# Substitutions in a minibinder against a bacterial transcriptional regulator

The target was a bacterial transcriptional regulator, or possibly one domain of it.

Target sequence: MFFAYRDFTGEPDSILEDQNMGRAHHRAIYFIGRSPGISVSELLVILNITKQSLSRVLSALMEDGFVLQETGTTDRRQRLLYLTDKGTALEHQLTSLQGKRFARAYREAGVDAVEGFQRVLRGLVDQSTRDQIDSFDDKPK

Starting binder: SNDEEEEELYEKLEEVGKELFVILKIAAKEYIEENKDELSDEEIEDIRADVTFLGYMLINEPKRILREIRRRR

Structure prediction before any mutation:
Amino acid sequence: MFFAYRDFTGEPDSILEDQNMGRAHHRAIYFIGRSPGISVSELLVILNITKQSLSRVLSALMEDGFVLQETGTTDRRQRLLYLTDKGTALEHQLTSLQGKRFARAYREAGVDAVEGFQRVLRGLVDQSTRDQIDSFDDKPK
Amino acid sequence: SNDEEEEELYEKLEEVGKELFVILKIAAKEYIEENKDELSDEEIEDIRADVTFLGYMLINEPKRILREIRRRR
């Protein structure tokens, strides 16, 4: 598990470091890119971080030209977030590396092996965890 | 067919991703609880945010990327 995690995160961390950024910036541009027009409030809920922490990250991303903010049309107090073209290119570069690694591992293993892995995971956890898995909702607000 | 096998794999990837996300959340909660005297508030915040990020990526990104690669070819 450690070596898989290390290798999974290592290449994106190098790209971020070259931009004087960290995982906090990657996390923000990922969710903004997947949900264009996401509000700052919605992003805070997803990331479960302080306003101060998110504000610091967003200020850097806007200053460097990766993110832009607009006022909401329905609620003018809302701060709506979008990636610029520069931000979209960076997000795609970072996320594609990790997604391709995971997708390749699953494709090489095949459906039967992935199903077997799923059964092992469910067998390793207690019933309360299986109940949480079965009730999971993965959509951001 | 290969197309049917690919669609089945996509559905399985999403299912496994959701299960891994729940397991990651539980593991992170336990790690934080066991190490909270040695972790700063900032480190705890970062762990929670990273778990959420990895979980969403595991659910959504392999399927999206495989579909994009097909479209480009």
């Amino acid at each position: 598990m450690f070596f898989a995690y290390r290798d999974f995160t290592g290449e994106p961390d190098s790209i971020l470091e070259d931009q004087n950024m960290g995982r906090a910036h990657h996390r923000a541009i990922y969710f903004i890119g997947r949900s264009p027009g996401i509000s700052v409030s919605e992003l805070l809920v997803i990331l479960n971080i302080t306003k101060q922490s998110l504000s610091r990250v967003l200020s850097a991303l806007m200053e460097d030209g990766f993110v832009l903010q607009e006022t909401g049309t329905t609620d003018r107090r809302q701060r709506l977030l979008y990636l610029t073209d520069k931000g979209t290119a960076l997000e795609h570069q970072l996320t594609s590396l990790q997604g391709k690694r995971f997708a390749r591992a699953y494709r090489e293993a095949g459906v039967d092996a992935v199903e077997g892995f799923q059964r092992v995971l469910r067998g390793l956890v207690d019933q309360s965890t299986r109940d949480q898995i079965d009730s999971f909702d993965d959509k951001p607000k | 067919s290969n197309d049917e096998e690919e669609e089945e794999l996509y559905e399985k990837l999403e299912e496994v991703g959701k299960e891994l996300f729940v397991i990651l959340k539980i593991a992170a909660k336990e790690y934080i609880e066991e190490n909270k005297d040695e972790l700063s508030d900032e480190e705890i915040e970062d762990i929670r945010a990273d778990v959420t990020f990895l979980g969403y990526m595991l659910i959504n990104e392999p399927k999206r990327i495989l579909r994009e690669i097909r479209r480009r070819r």

All structures and binding changes were predicted by a computational model, and none was measured.

## Helix 1 and the target's Arg27 region

Step 1. The binder bearing K12N + K18Y + D46Q was predicted to engage the target far less tightly than the template (the best design so far, initially the starting binder). Binder Lys12 had hydrogen-bonded to target Gln118, Lys18 had rested on target Phe136, and Asp46 had formed a salt bridge with target Arg27. The variant could not be placed reliably, so its contacts were unknown.

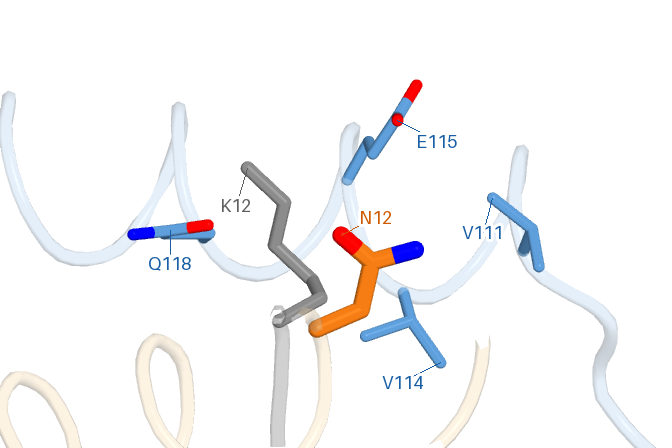
K12N near target Val114, Glu115 and Gln118, with the old side chain gray, the new one orange and target residues blue. In every panel, a dashed line is a polar contact in that particular model; the description keeps to bonds found in a majority of the models.

Step 2. Relative to the template, E15R + L20F + Y56K made a poorer predicted binder. Binder Phe20 preserved the packing on target Phe117 and Leu121, but Arg15 lost the hydrogen bond to target Gln118. Binder Lys56 still reached target Phe31 but gave up tyrosine's contacts with target Asp138 and Pro140. Either loss could have contributed.

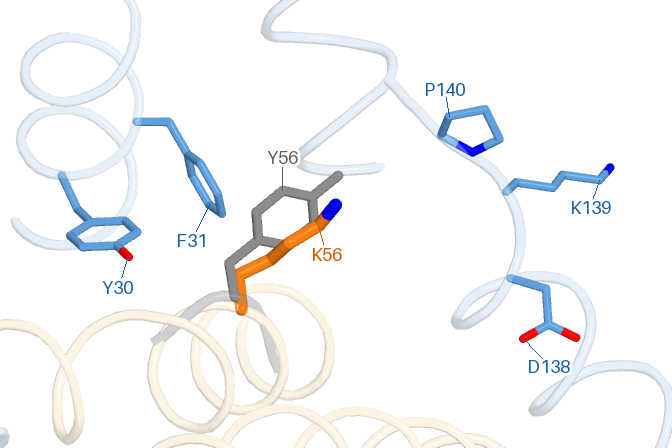
Y56K near target Phe31, Asp138 and Pro140.

Step 3. Given E8F + A49D, the binder was expected to bind worse. Binder Glu8 had lain against target Val111, and Ala49 against target Arg27. Although aspartate might seem a natural partner for arginine, no dependable binding mode emerged, and the cause remained unclear.

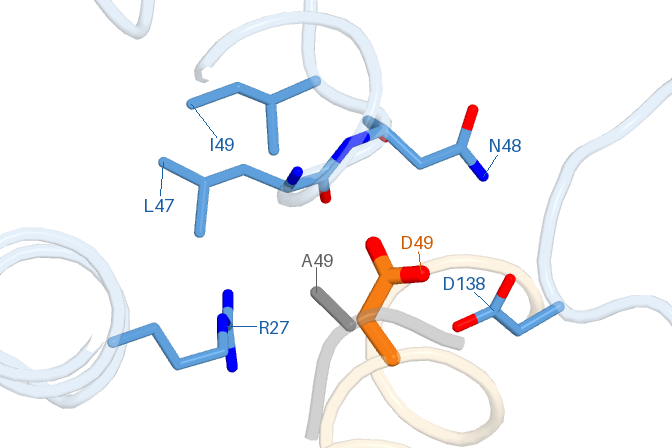
A49D near target Arg27, Leu47 and Ile49.

Step 4. The binder bearing E5K + K25Q was predicted to engage the target about as tightly as the template, which was retained. Binder Glu5 and Lys25 had only grazed target Val111 and Phe136, respectively. Neither replacement made a lasting contact, so little was apparently at stake.

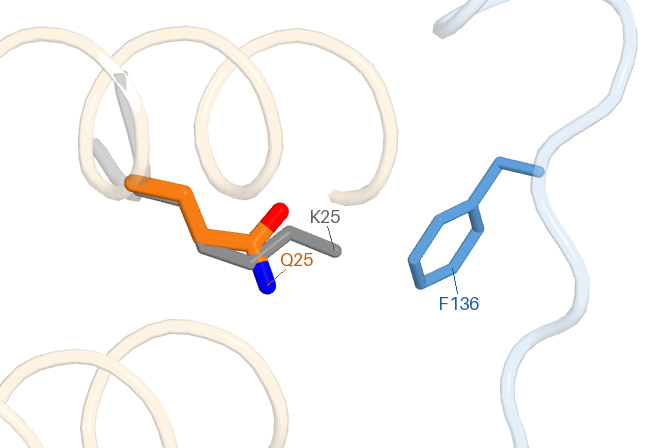
K25Q near target Phe136.

## Polar contacts along both helices

Step 5. Relative to the template, D50S + R64H weakened predicted binding. Binder Asp50 had formed salt bridges with target Arg23 and Arg27 and a hydrogen bond with target Tyr5, whereas serine only hydrogen-bonded to Arg27. Binder His64 gave up both the packing and the like-charge encounter with target Arg34. Losing the carboxylate probably outweighed any relief from repulsion.

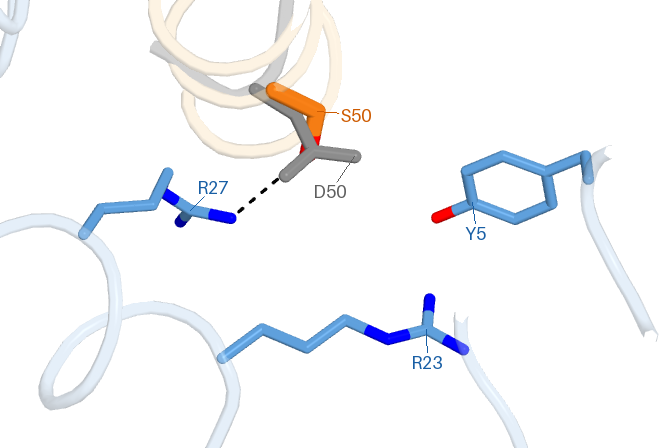
D50S near target Tyr5, Arg23 and Arg27.

Step 6. With L9M + E15R, the binder was expected to bind worse. Binder Met9 kept contact with target Val111 but not Tyr106. As in step 2, binder Arg15 and Lys12 made no hydrogen bonds to target Gln118, suggesting that this polar cluster mattered.

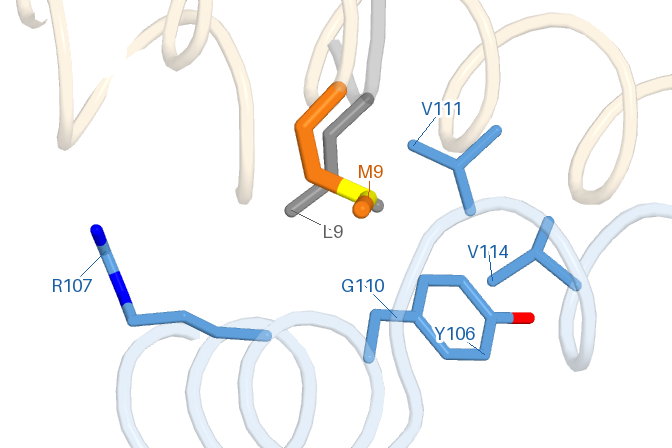
L9M near target Tyr106, Val111 and Val114.

Step 7. The binder bearing D46R was predicted to engage the target less tightly than the template. Binder Asp46 had paired with target Arg27, and its replacement left the binding mode uncertain. Neither arginine here nor glutamine in step 1 could supply a negative charge, which plausibly explained both results.

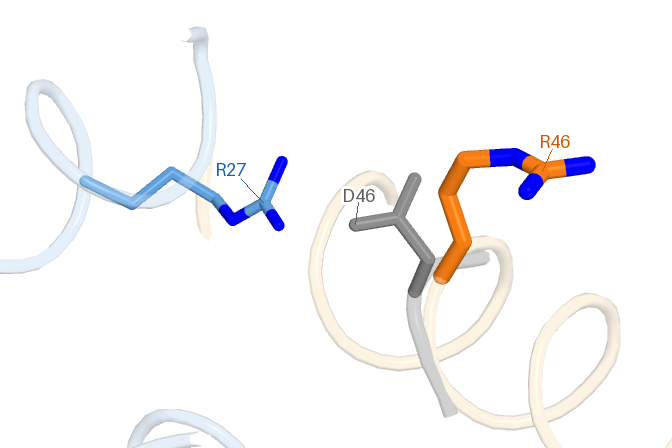
D46R near target Arg27.

## The surface around target Phe102 and its flanks

Step 8. Relative to the template, M57F made a better predicted binder and was carried forward. Binder Phe57 retained methionine's packing on target Phe8 and Gln98 and exchanged target Tyr30 for Phe102. A rigid, nonpolar ring probably filled this aromatic pocket better than a flexible chain, even though binder Tyr56 lost its hydrogen bond to the backbone of target Asp138.

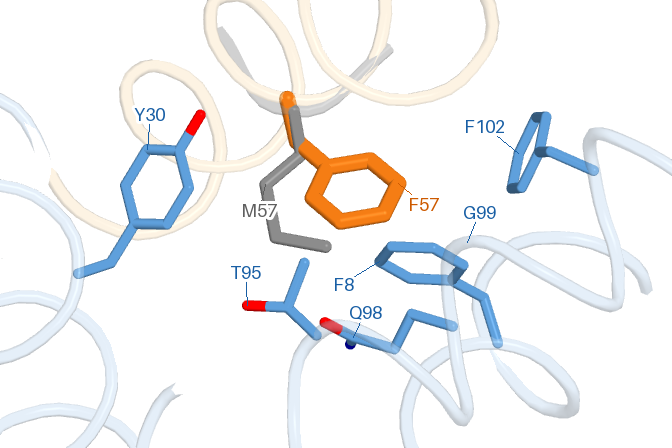
M57F among target Phe8, Tyr30, Gln98 and Phe102.

Step 9. Given T52I + I65V, the binder was expected to bind much as before, and neither substitution was kept. Binder Ile52 added target Leu47 to its contact with Ile46, while Val65 spread from target Gly99 to Lys100 and Ala103. Losses elsewhere, including the hydrogen bond from binder Asp50 to target Tyr5, may have offset this packing.

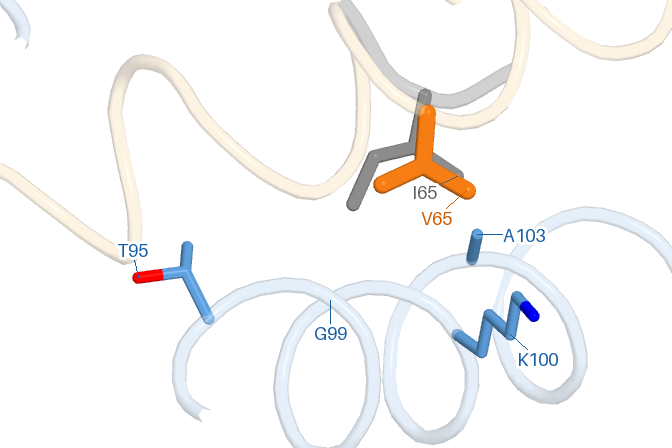
I65V near target Gly99, Lys100 and Ala103.

Step 10. The binder bearing I26L was predicted to engage the target about as tightly as the template, which stayed unchanged. Both isomers rested on target Thr129, suggesting that the position of the branch mattered little.

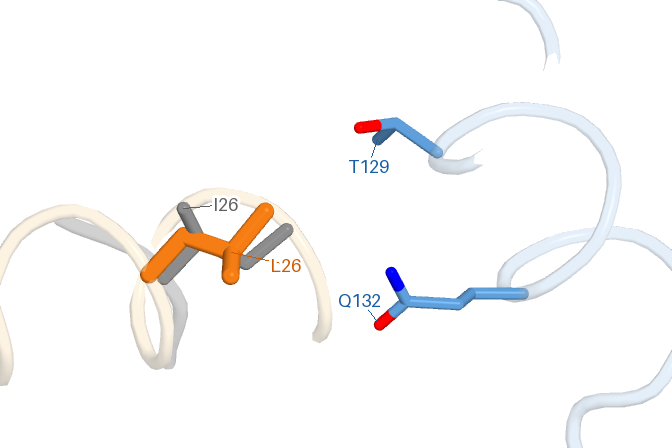
I26L near target Thr129 and Gln132.

Step 11. Relative to the template, F57Y + E61S made a far poorer predicted binder. Binder Tyr57 hydrogen-bonded to the backbone of target Thr95 and Gly99 but left Phe102. Binder Ser61 lacked glutamate's hydrogen bond to target Tyr30 and salt bridge with Arg34. A hydroxyl in the pocket, the lost polar anchor, or both may have been responsible.

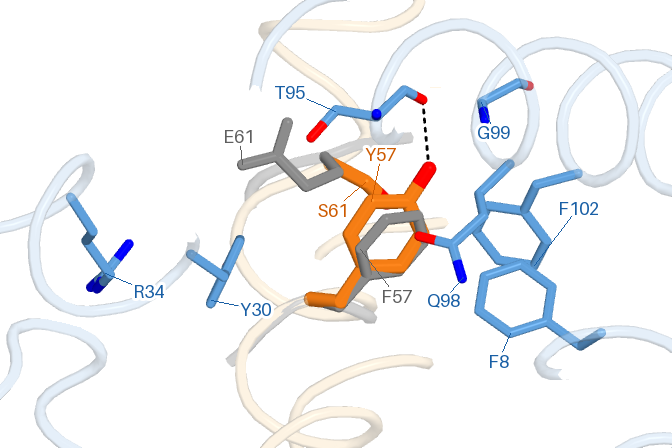
F57Y + E61S near target Tyr30, Arg34, Thr95, Gly99 and Phe102.

Step 12. With F21M + L58W + E61Y, the binder was expected to bind about equally well, and the template was retained. Binder Met21 lost contact with target Phe136, Trp58 stayed on target Phe102, and Tyr61 traded glutamate's polar bonds for packing on target Thr95 and Gly99. The binder also shifted, so new packing may have compensated for the missing salt bridge.

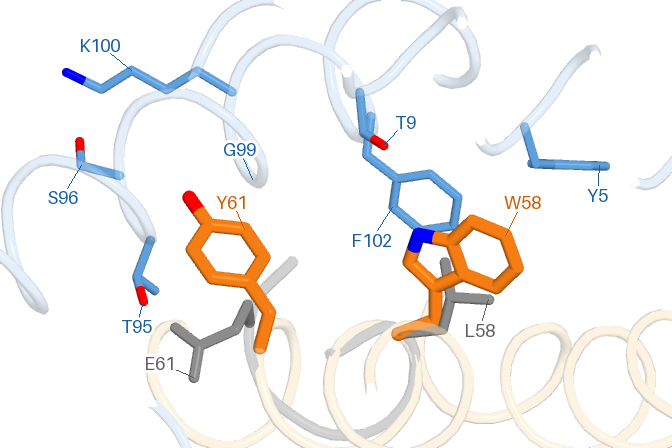
E61Y + L58W near target Thr95, Gly99 and Phe102.

## Nonpolar packing along both helices

Step 13. The binder bearing L13A + L20M + I26L was predicted to engage the target more tightly and became the template. Binder Ala13 kept target Tyr106 but released Val114, Met20 only brushed target Phe117 and Leu121, and Leu26 remained on target Thr129. These sparser contacts did not explain the gain. Helix 1 may have settled differently, since binder Leu9 now reached target Tyr106 and binder Leu24 reached target Met1.

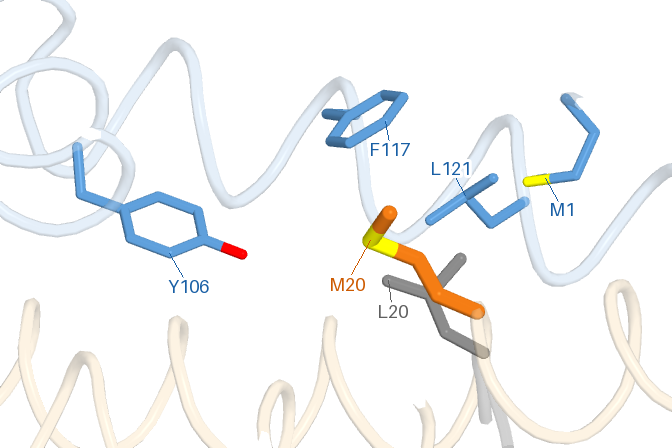
L20M near target Met1, Phe117 and Leu121.

Step 14. Relative to the template, T52I + L66H improved predicted binding, and both were carried forward. Binder Ile52 covered target Ile46 and Leu47, a nonpolar patch likely to suit it better than threonine. Binder His66 lost contact with target Ala103, while binder Tyr10 gained packing and a hydrogen bond to that residue's backbone. T52I had brought no net gain in step 9, so it could not be credited alone.

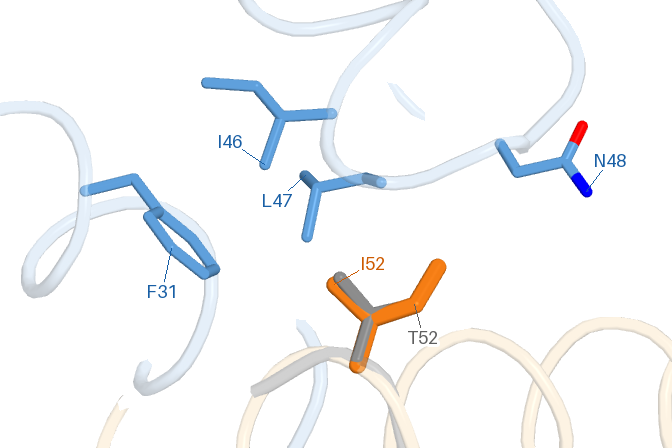
T52I near target Ile46 and Leu47.

Step 15. Given E8Q + A13R + F21S, the binder was expected to bind far worse. Binder Gln8 settled on target Val111, and position 21 still made no lasting contact. Binder Arg13 packed on target Phe102 and Tyr106 but brought positive charge close to target Arg107. Repulsion and crowding were plausible causes, as binder Leu9 lost target Tyr106 and Arg107, and binder Tyr10 lost its hydrogen bond.

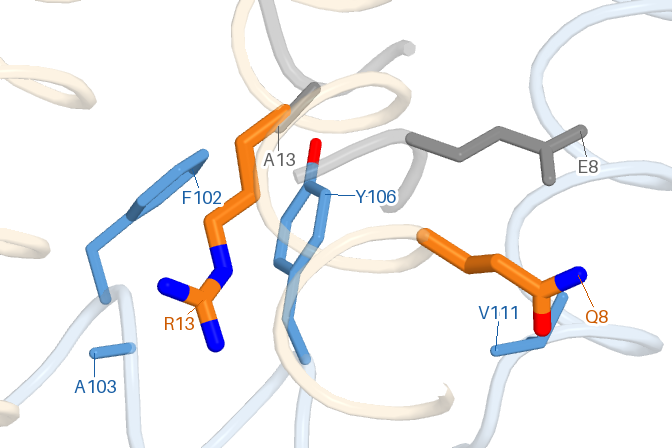
A13R + E8Q near target Phe102, Tyr106 and Val111.

Step 16. The binder bearing E6D + L54F + I65V was predicted to engage the target about as tightly as the template and was not adopted. Binder Asp6 formed a salt bridge with target Arg107, Phe54 exchanged target Phe2 for Phe102, and Val65 kept target Gly99 and Lys100. Lost packing further along helix 1 may have cancelled any benefit.

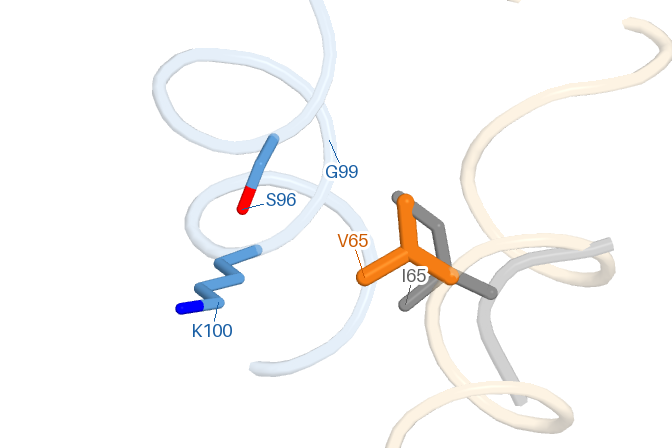
I65V near target Gly99 and Lys100.

## The middle of helix 2 and its neighbors

Step 17. Relative to the template, F57E + E68K made a far poorer predicted binder. Binder Glu57 touched target Phe8 and hydrogen-bonded to Gln98 but gave up the ring's packing on target Thr95, Gly99 and Phe102. Binder Glu68 had merely skimmed target His92, and lysine made no stable contact, so a charge in the nonpolar pocket was the likelier cause.

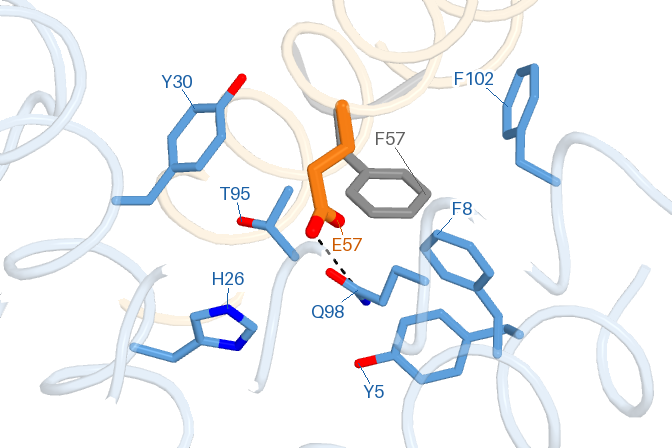
F57E among target Phe8, Thr95, Gln98 and Phe102.

Step 18. With A49V + F57V, the binder was expected to bind far worse. Binder Val49 added target Leu47 and Ile49 to its contact with Arg27, but Val57 reached only target Tyr30. Valine was probably too short to fill the pocket, although an effect of position 49 could not be excluded.

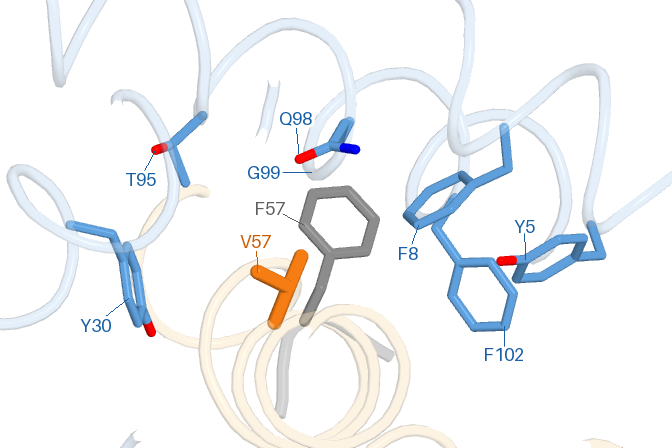
F57V near target Tyr30, Gln98 and Phe102.

## What the target wants from a binder

The best design came from step 14 and carried L13A + L20M + I26L + T52I + M57F + L66H. It was predicted to bind far better than the starting binder, with a confidently modelled interface.

Final binder: SNDEEEEELYEKAEEVGKEMFVILKLAAKEYIEENKDELSDEEIEDIRADVIFLGYFLINEPKRIHREIRRRR

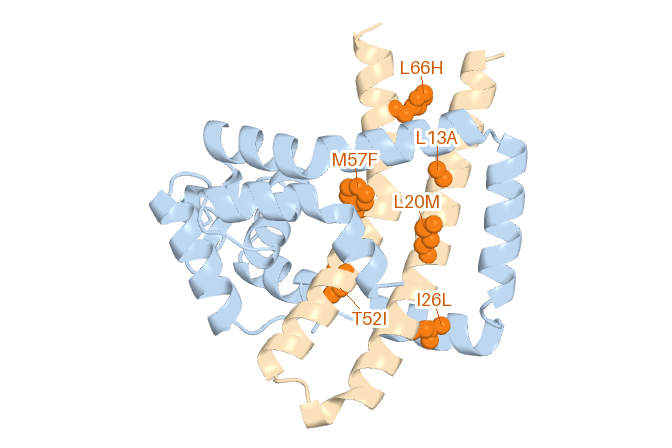
The final complex, with the target pale blue, the binder pale orange and side chains that differ from the start as orange spheres.

On helix 2, the predictions favored phenylalanine at binder position 57, against target Thr95, Gln98, Gly99 and Phe102. They also favored acidic residues facing the target's arginines: binder Asp46 and Asp50 at target Arg27 and, less strictly, binder Glu61 at target Arg34. The best design placed binder Ile52 on target Ile46 and Leu47, and retained binder Phe53, which was never varied, on target His26, Arg27 and Tyr30.

On helix 1, the favored combination set binder Leu9 and a small Ala13 against target Tyr106, nonpolar Met20 against target Phe117, and Leu26 against target Thr129. Binder Glu19, also never varied, paired with target Arg122 and Arg130.

The predictions argued against removing the negative charge at binder positions 46 or 50, placing arginine at 13 or 15, or putting a polar, charged or short side chain at 57. Of these warnings, only the charge reversal at position 46 was tested in isolation.